Refining a minibinder against a periplasmic heavy metal sensor

The target is a periplasmic heavy metal sensor, possibly a single domain of it, and the binder is a three-helix miniprotein of 93 residues. All structures and binding outcomes here are computed predictions, with no assay behind them.

Target sequence: MRQLLVTLILTLPLMTLSAQPDHKSGDSQSSKAMGIWKMTEELELTENQAEKFFPKFRAHQDAVDKLRREQRMSLKSIHESLKDGKDVSDKDLAAAIKAFEKIETSKISTRVDFIESLEGVLTTSQRAKLMLAPDKMRREAKENIKKHKKSRQRRQKRDRW

Starting design: SEEARFARDLARRYRNIADVAAQDPGFAEAVELARFGADLAEDIARRYDRIERRMRRLGGPSPEIDRLFDELERKIDELNQVKEQLLFVVMFS

Predicted structure:
């Protein structure tokens, strides 16, 4: 899933005002390198740190992806029953709750292990930034969306006039 | 216009990303951001169409057309920023 999404995003052209988009649809390595450079800049990684960081980051992503697949499989029968309007037995729900708790605990441990595995590679401040980065990215994205919705509402009212 | 069609094609690409991301709850933030990117690209398409109509009516350069291009440029910058944010959100999800 993640690799498919990254590929789809990297093939998106950038727009310019000249209406001549800078599009290199076959140049996914240049766009991938740009994403890596932006992450390097956000975490303030040196080149030596980046060389050690990114293999560990990819291994972490793979571990998270595996846990997500396992969770989807463990909940599959519950999802199918609810979709079909069928009752879910207490036994099936109890088994699903137990699996859910185990997998969620594993996701937490996987994130902690990733941060700890970077001791000796990243500074304490860099590891702290890495721990906080997902929440920071979510917050910035939501602020962008909120700004756009407010601007769209104002323009729609004016256009009706 | 060709520019408006390109922006509408780009909106479809962002929607496809949202649809793919929606198959996995771990990418819920990517879904929201990709849908936002699609909305921005549609807005850009409408702005290109508006500018084309105003230029045809006015027949030449004007402060109004300059202002509309400035607004469009800011929207294009916002969309290009969304691409970057979307990549980061997917990589950290």
């Amino acid at each position: 899933m993640r690799q498919l999404l990254v590929t789809l995003i990297l093939t998106l052209p950038l727009m310019t005002l000249s209406a001549q988009p800078d599009h290199k649809s076959g140049d996914s390595q240049s766009s991938k390198a740009m994403g890596i450079w932006k992450m390097t800049e956000e975490l303030e990684l040196t080149e030596n740190q980046a060389e050690k960081f990114f293999p560990k980051f990819r291994a972490h992503q793979d571990a998270v992806d595996k846990l997500r697949r396992e969770q989807r499989m463990s909940l599959k029968s519950i999802h199918e029953s609810l979709k079909d309007g069928k009752d879910v037995s207490d036994k099936d729900l109890a088994a699903a709750i137990k699996a859910f708790e185990k997998i969620e605990t594993s996701k937490i441990s996987t994130r902690v292990d990733f941060i700890e595995s970077l001791e000796g590679v990243l500074t304490t401040s860099q590891r702290a930034k890495l721990m906080l980065a997902p929440d920071k990215m979510r917050r910035e994205a939501k602020e962008n969306i909120k700004k756009h919705k407010k601007s769209r509402q104002r323009r729609q009212k004016r256009d009706r006039w | 216009s060709e520019e408006a069609r390109f922006a509408r094609d780009l909106a479809r690409r962002y929607r496809n990303i949202a649809d793919v991301a929606a198959q996995d709850p771990g990418f819920a933030e990517a879904v929201e951001l990709a849908r936002f990117g699609a909305d921005l690209a549609e807005d850009i398409a409408r702005r290109y169409d508006r500018i084309e109509r105003r230029m045809r009516r006015l027949g030449g350069p004007s402060p109004e057309i300059d202002r509309l291009f400035d607004e469009l440029e800011r929207k294009i910058d916002e969309l290009n920023q969304v691409k970057e944010q979307l990549l980061f959100v997917v990589m950290f999800s």

In the starting model, binder helices 1 and 3 hold the target's hydrophobic N-terminal stretch, from Met1 to Leu17. Helix 2 lies along the target helix bearing Arg138, Ile145 and His148, mixing nonpolar contacts with salt bridges. The end of helix 3 meets a nonpolar patch around target Met39, Phe57 and Met137. Each step makes replacements in the best binder so far, the incumbent, and is judged against it.

Step 1. The binder takes glutamine in place of Glu29, which forms a salt bridge with target Arg138, and isoleucine in place of Leu79, which touches target Met15. Predicted binding is essentially unchanged, and the starting design stays. Gln29 hydrogen-bonds to Arg138 and Ile79 still meets Met15, so each seems to cover for its predecessor.

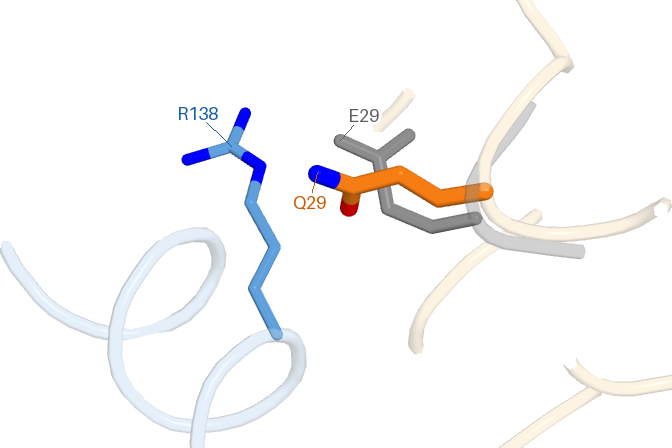
Glutamine in place of Glu29 beside target Arg138, with the old side chain gray, the new one orange and the target blue. Throughout, dashed lines are the polar contacts of just the one model drawn; some don't hold up in repeat predictions, and the text doesn't count them.

Step 2. Leucine goes in place of Phe27, which lies against target Met1, Arg2 and Leu5, and tryptophan in place of Phe92, which contacts target Met39, Phe57, Leu130 and Pro134. The variant ranks lower and is dropped. It has no reliable modelled position on the target, so contacts cannot explain the loss.

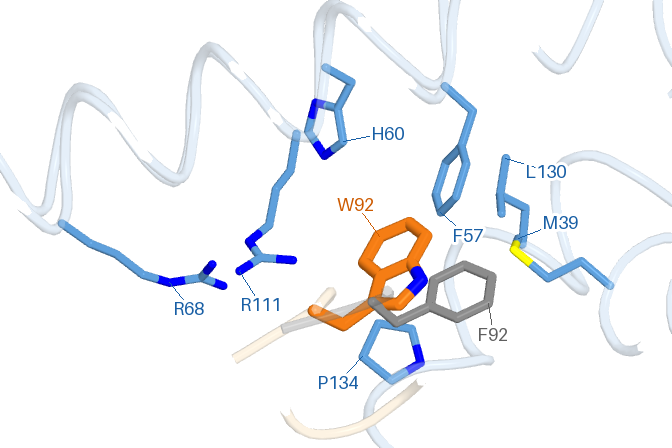
Tryptophan in place of Phe92, with target Met39, Phe57, Leu130 and Pro134.

Step 3. This step puts methionine in place of Asn16, which grazes target Leu8, and tryptophan in place of Asp24, which touches target Met1 and pairs with target Arg72. Predicted binding is reduced, and neither is kept. The binder's placement becomes uncertain. Tryptophan cannot form the salt bridge, though that is only a possible cause.

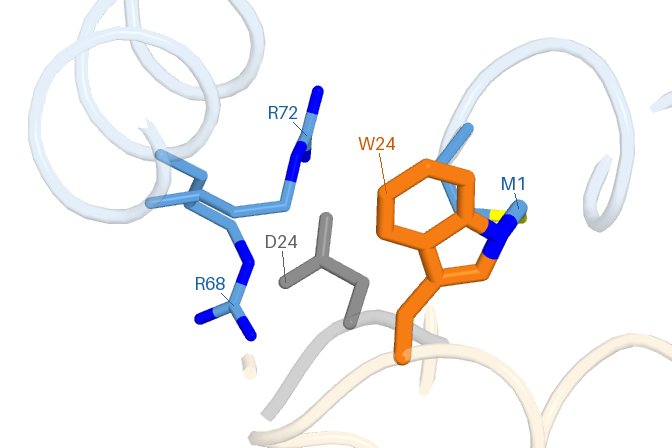
Tryptophan in place of Asp24, with target Met1, Arg68 and Arg72.

Step 4. Next come methionine in place of Lys83 and aspartate in place of Ser93. Lys83 lies among target Ile9, Leu12 and Leu14 and hydrogen-bonds to the Leu12 backbone, while Ser93 has a backbone hydrogen bond to target Arg2. The pair ranks lower and is discarded. No trustworthy arrangement emerges, perhaps because methionine mimics lysine's hydrocarbon stem but lacks its hydrogen-bonding tip.

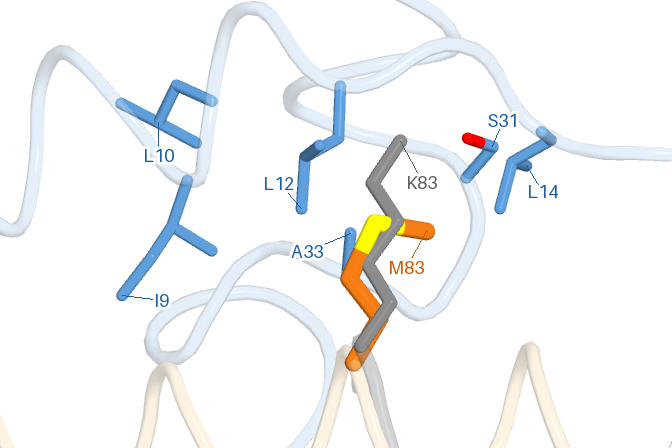
Methionine in place of Lys83, with target Ile9, Leu12 and Leu14.

Step 5. Tyrosine is tried in place of both Phe27, at the target's N-terminus, and Phe92, on the patch around target Met39. The ranking hardly moves, so the phenylalanines stay. Tyr27 keeps the same partners, whereas Tyr92 trades the nonpolar patch for a hydrogen bond to target Gln61. Gains and losses may roughly cancel.

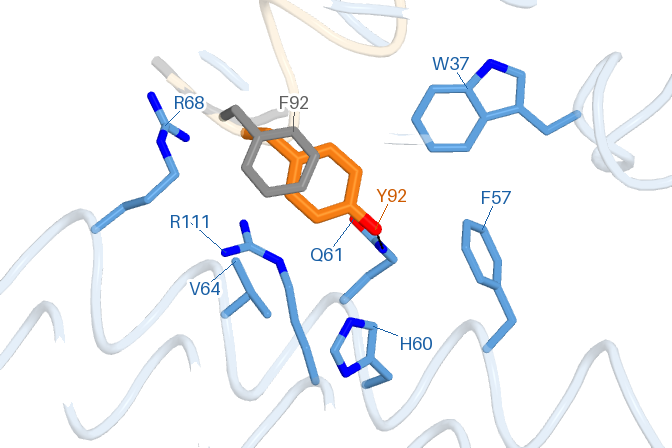
Tyrosine in place of Phe92 near target Phe57 and Gln61, with the old binder overlaid on the new pose.

Step 6. The binder receives leucine in place of Val20, which touches target Leu4, Leu5 and Leu8, and glutamine in place of Phe36, which rests on target Asn144, Ile145 and His148. Predicted binding is about the same, and the incumbent holds. Leu20 reaches target Met1 instead of Leu8, and Gln36 retains the ring's partners, suggesting that position 36 need not be aromatic.

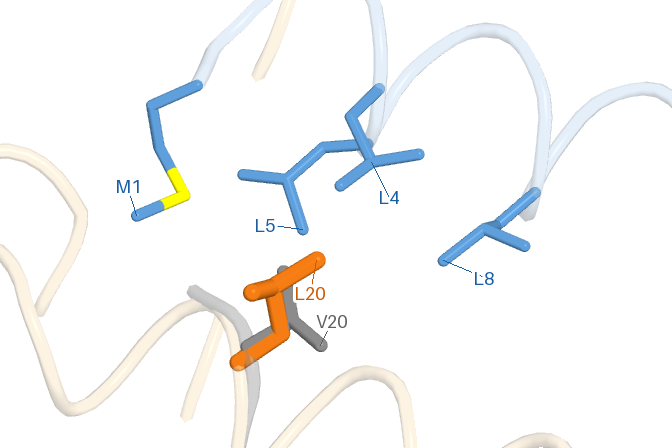
Leucine in place of Val20, with target Met1, Leu4, Leu5 and Leu8.

Step 7. Here leucine stands in place of Ile17, which contacts target Leu8, Ile9 and Leu12, and valine in place of Ile76, which contacts target Met15, Thr16 and Leu17. The variant ranks about level and is not adopted. Binder Leu17 exchanges target Leu12 for Leu5, and Val76 reaches only Met15. Both sites appear to tolerate modest changes in nonpolar shape.

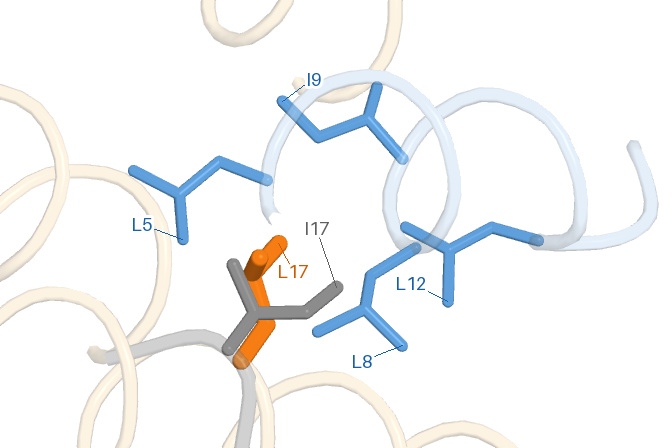
Leucine in place of Ile17, with target Leu5, Leu8, Ile9 and Leu12.

Step 8. The replacements are proline in place of Ala21, which touches target Leu5, and valine in place of Lys83, the partner of the target's Leu12 backbone. With predicted binding reduced, both are dropped. The complex is too uncertain to read, but proline may disturb helix 1, and valine, like methionine earlier, cannot supply lysine's side-chain hydrogen bond.

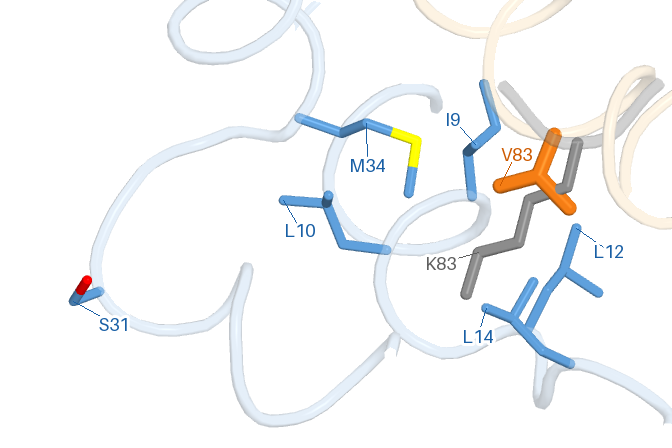
Valine in place of Lys83, with target Ile9, Leu12 and Leu14.

Step 9. Leucine returns in place of Val20, beside target Leu4, Leu5 and Leu8, now with methionine in place of Phe88, which contacts target Met39 and Met137. This design ranks far higher and becomes the incumbent. Leu20 again reaches target Met1. Met88 keeps the ring's partners and adds target Lys38, while binder Val89 now meets Met137. A flexible chain may fit this patch better than a rigid ring. Since Leu20 brought no gain in step 6, Met88 is the likelier contributor, though neither is tested alone.

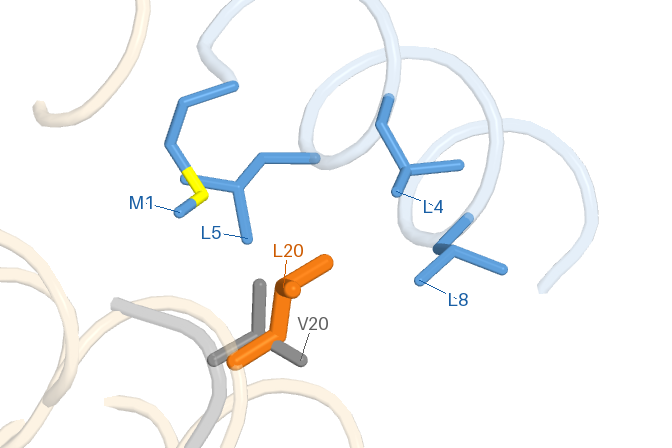
Leucine in place of Val20, shown against target Met1, Leu4, Leu5 and Leu8.

Step 10. Glutamate goes in place of Gly26, which brushes target Arg68, and glutamine in place of Met88, which lies on target Lys38, Met39 and Met137. Predicted binding is sharply reduced, and the incumbent stands. Glu26 forms a salt bridge with target Arg2, but Gln88 has no lasting contact, the binder shifts, and its Asp24 parts from target Arg72. Glutamine is roughly methionine's size, so its polarity may be to blame, as may stiffening the loop at position 26.

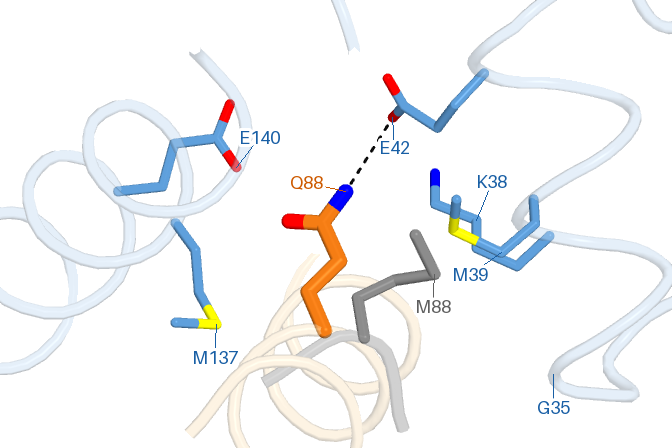
Glutamine in place of Met88, with target Lys38, Met39 and Met137.

Step 11. This variant has phenylalanine in place of Leu10, which touches target Pro13 and Met15, and glycine in place of Ala21, next to target Leu5. It ranks much the same and is set aside. Gly21 only skims Leu5. Phe10 keeps leucine's partners while binder Phe6 loses them, so one ring may simply displace another.

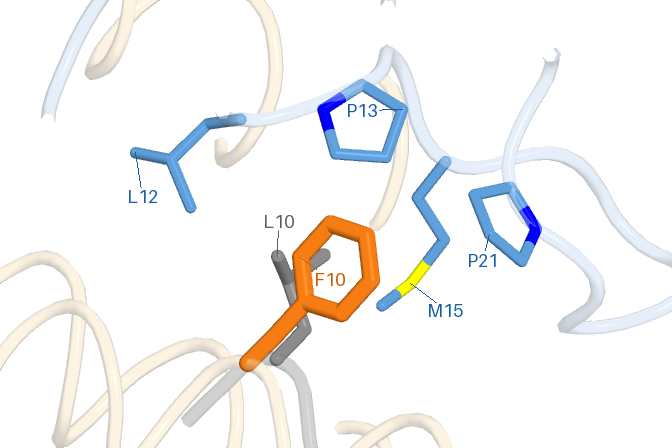
Phenylalanine in place of Leu10, with target Pro13 and Met15.

Step 12. Glutamine is put in place of both Phe6, which rests on target Pro13 and Met15, and Arg13, which hydrogen-bonds to target Thr11 and touches target Leu12. Predicted binding is effectively unchanged, as is the incumbent. Gln6 merely grazes target Pro21, and Gln13 keeps only Leu12, which suggests that the lost contacts contribute little.

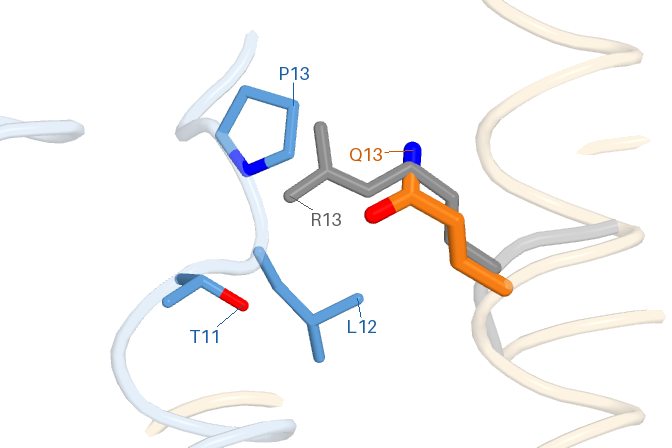
Glutamine in place of Arg13, with target Thr11, Leu12 and Pro13.

Step 13. The binder takes methionine in place of Glu3, which scarcely reaches target Ser18, and phenylalanine in place of Met88, on target Lys38, Met39 and Met137. It ranks lower, so neither is kept. Met3 meets target Ala19 and Phe88 retains methionine's partners, but binder Val89 loses Met137. This mirrors step 9 and hints that a ring at 88 hinders its neighbour's packing.

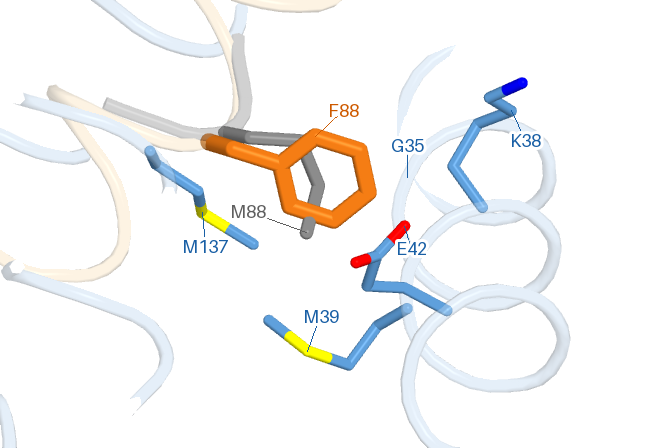
Phenylalanine in place of Met88, with target Lys38, Met39 and Met137.

Step 14. Isoleucine is tried in place of Leu33, which contacts target Ala141 and Ile145, with valine in place of Tyr48, which hydrogen-bonds to the backbone of target Thr16. Predicted binding is reduced, and the pair is dropped. Ile33 loses Ile145, Val48 makes no stable contact, and binder Leu40 leaves target His148. Any of these losses could matter, as could the weaker helix preference of beta-branched residues.

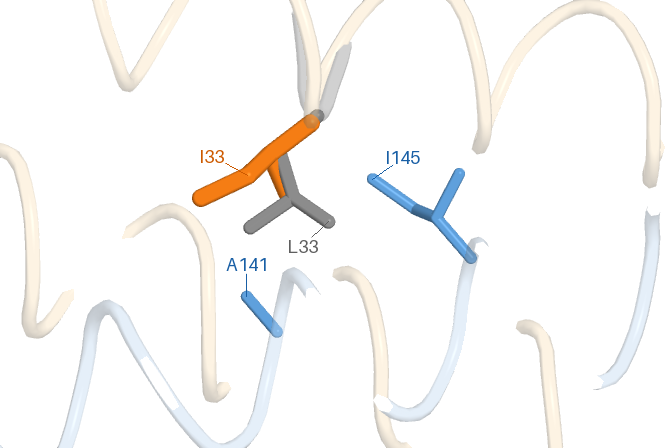
Isoleucine in place of Leu33, with target Ala141 and Ile145.

Step 15. Now serine goes in place of Glu3, at the edge of target Ser18, and tyrosine in place of Met88, among target Lys38, Met39 and Met137. The design ranks far lower and is discarded. Ser3 hardly engages the target. Tyr88 keeps methionine's partners and even hydrogen-bonds to the Met39 backbone, yet binder Val89 again loses Met137. A ring may fit poorly here, although the contacts do not fully explain so large a drop.

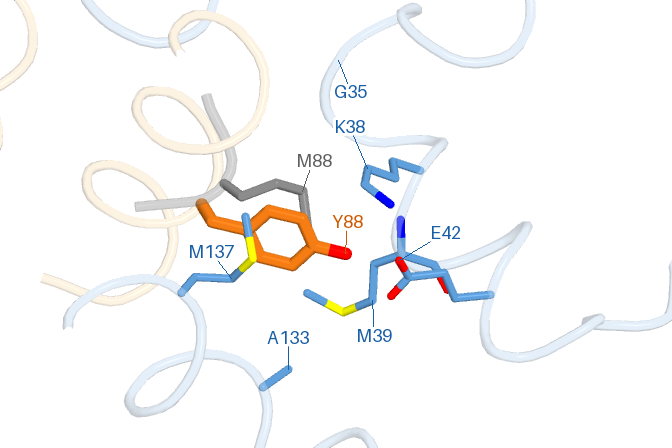
Tyrosine in place of Met88, with target Lys38, Met39 and Met137.

Step 16. This step puts glutamine in place of Phe36, now on target Ile145 and His148, and alanine in place of Ile76, on target Met15, Thr16 and Leu17. The ranking holds about steady, leaving the incumbent as it is. Gln36 keeps only His148 and Ala76 only Met15. A salt bridge regained between binder Asp39 and target Arg152 may offset the thinner packing.

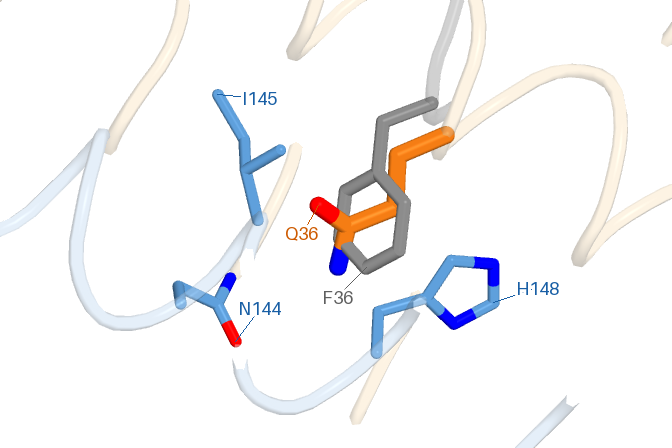
Glutamine in place of Phe36, with target Asn144, Ile145 and His148.

Step 17. The replacements are leucine in place of Phe36, against target Ile145 and His148, and lysine in place of Phe69, which only brushes target Leu17. Predicted binding is improved, and both join the incumbent. Leu36 keeps the ring's partners and adds target Asn144, binder Asp39 pairs with target Arg152, and Lys69 stays peripheral. Leucine may allow that salt bridge while preserving packing that glutamine lost in step 16, but a contribution from Lys69 cannot be excluded.

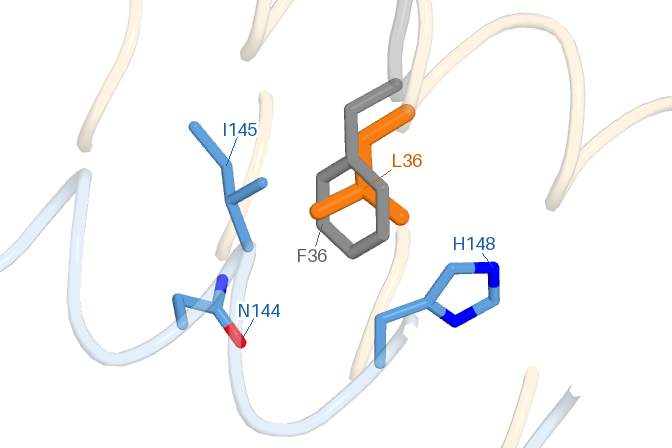
Leucine in place of Phe36, with target Asn144, Ile145 and His148.

Step 18. Valine goes in place of Glu2, which has no persistent target contact, and threonine in place of Leu10, which touches target Pro13 and Met15. Predicted binding is essentially unchanged, and neither is adopted. Val2 remains unengaged and Thr10 keeps only Pro13, a loss perhaps tolerated because other binder residues also cover Met15.

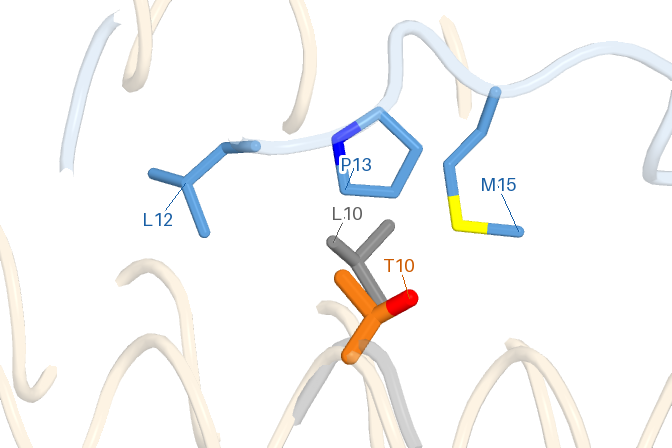
Threonine in place of Leu10, with target Leu12, Pro13 and Met15.

The best design overall comes from step 17 and carries Leu20, Leu36, Lys69 and Met88. It ranks far higher than the start, and its interface is predicted with confidence.

Final design: SEEARFARDLARRYRNIADLAAQDPGFAEAVELARLGADLAEDIARRYDRIERRMRRLGGPSPEIDRLKDELERKIDELNQVKEQLLMVVMFS

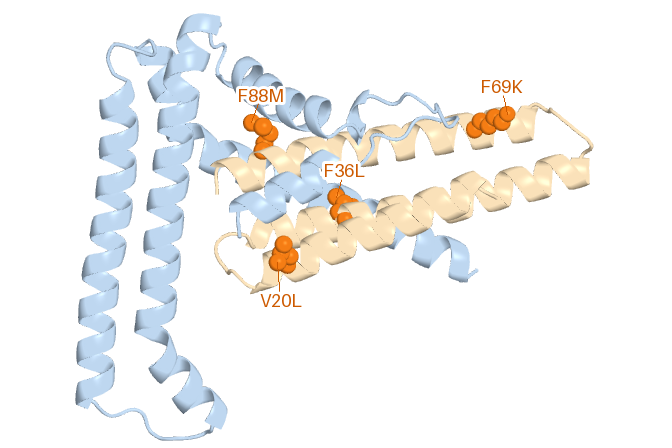
The whole final complex, with the target pale blue, the binder pale orange and side chains that differ from the start as orange spheres.

The predictions favor a binder that lines the target's N-terminal stretch with nonpolar side chains, here Ile17, Leu20, Phe27, Leu87 and Val90, and hydrogen-bonds to its loop backbone through Lys83 and Tyr48. Against the target helix around Ile145, they favor leucines at binder positions 33 and 36, flanked by acidic residues such as Asp39. On the patch around target Met39 and Met137, they prefer flexible, nonpolar methionine at binder position 88, alongside Met91 and Phe92. Binder positions 6, 10, 13 and 76 appear more forgiving.

The predictions argue against aromatic rings or glutamine at 88, and against giving up Lys83 or Tyr48. Proline at 21 and tryptophan at 24 or 92 also appear only in lower-ranking designs. Because the replacements come in pairs, each of these single-position preferences remains an inference.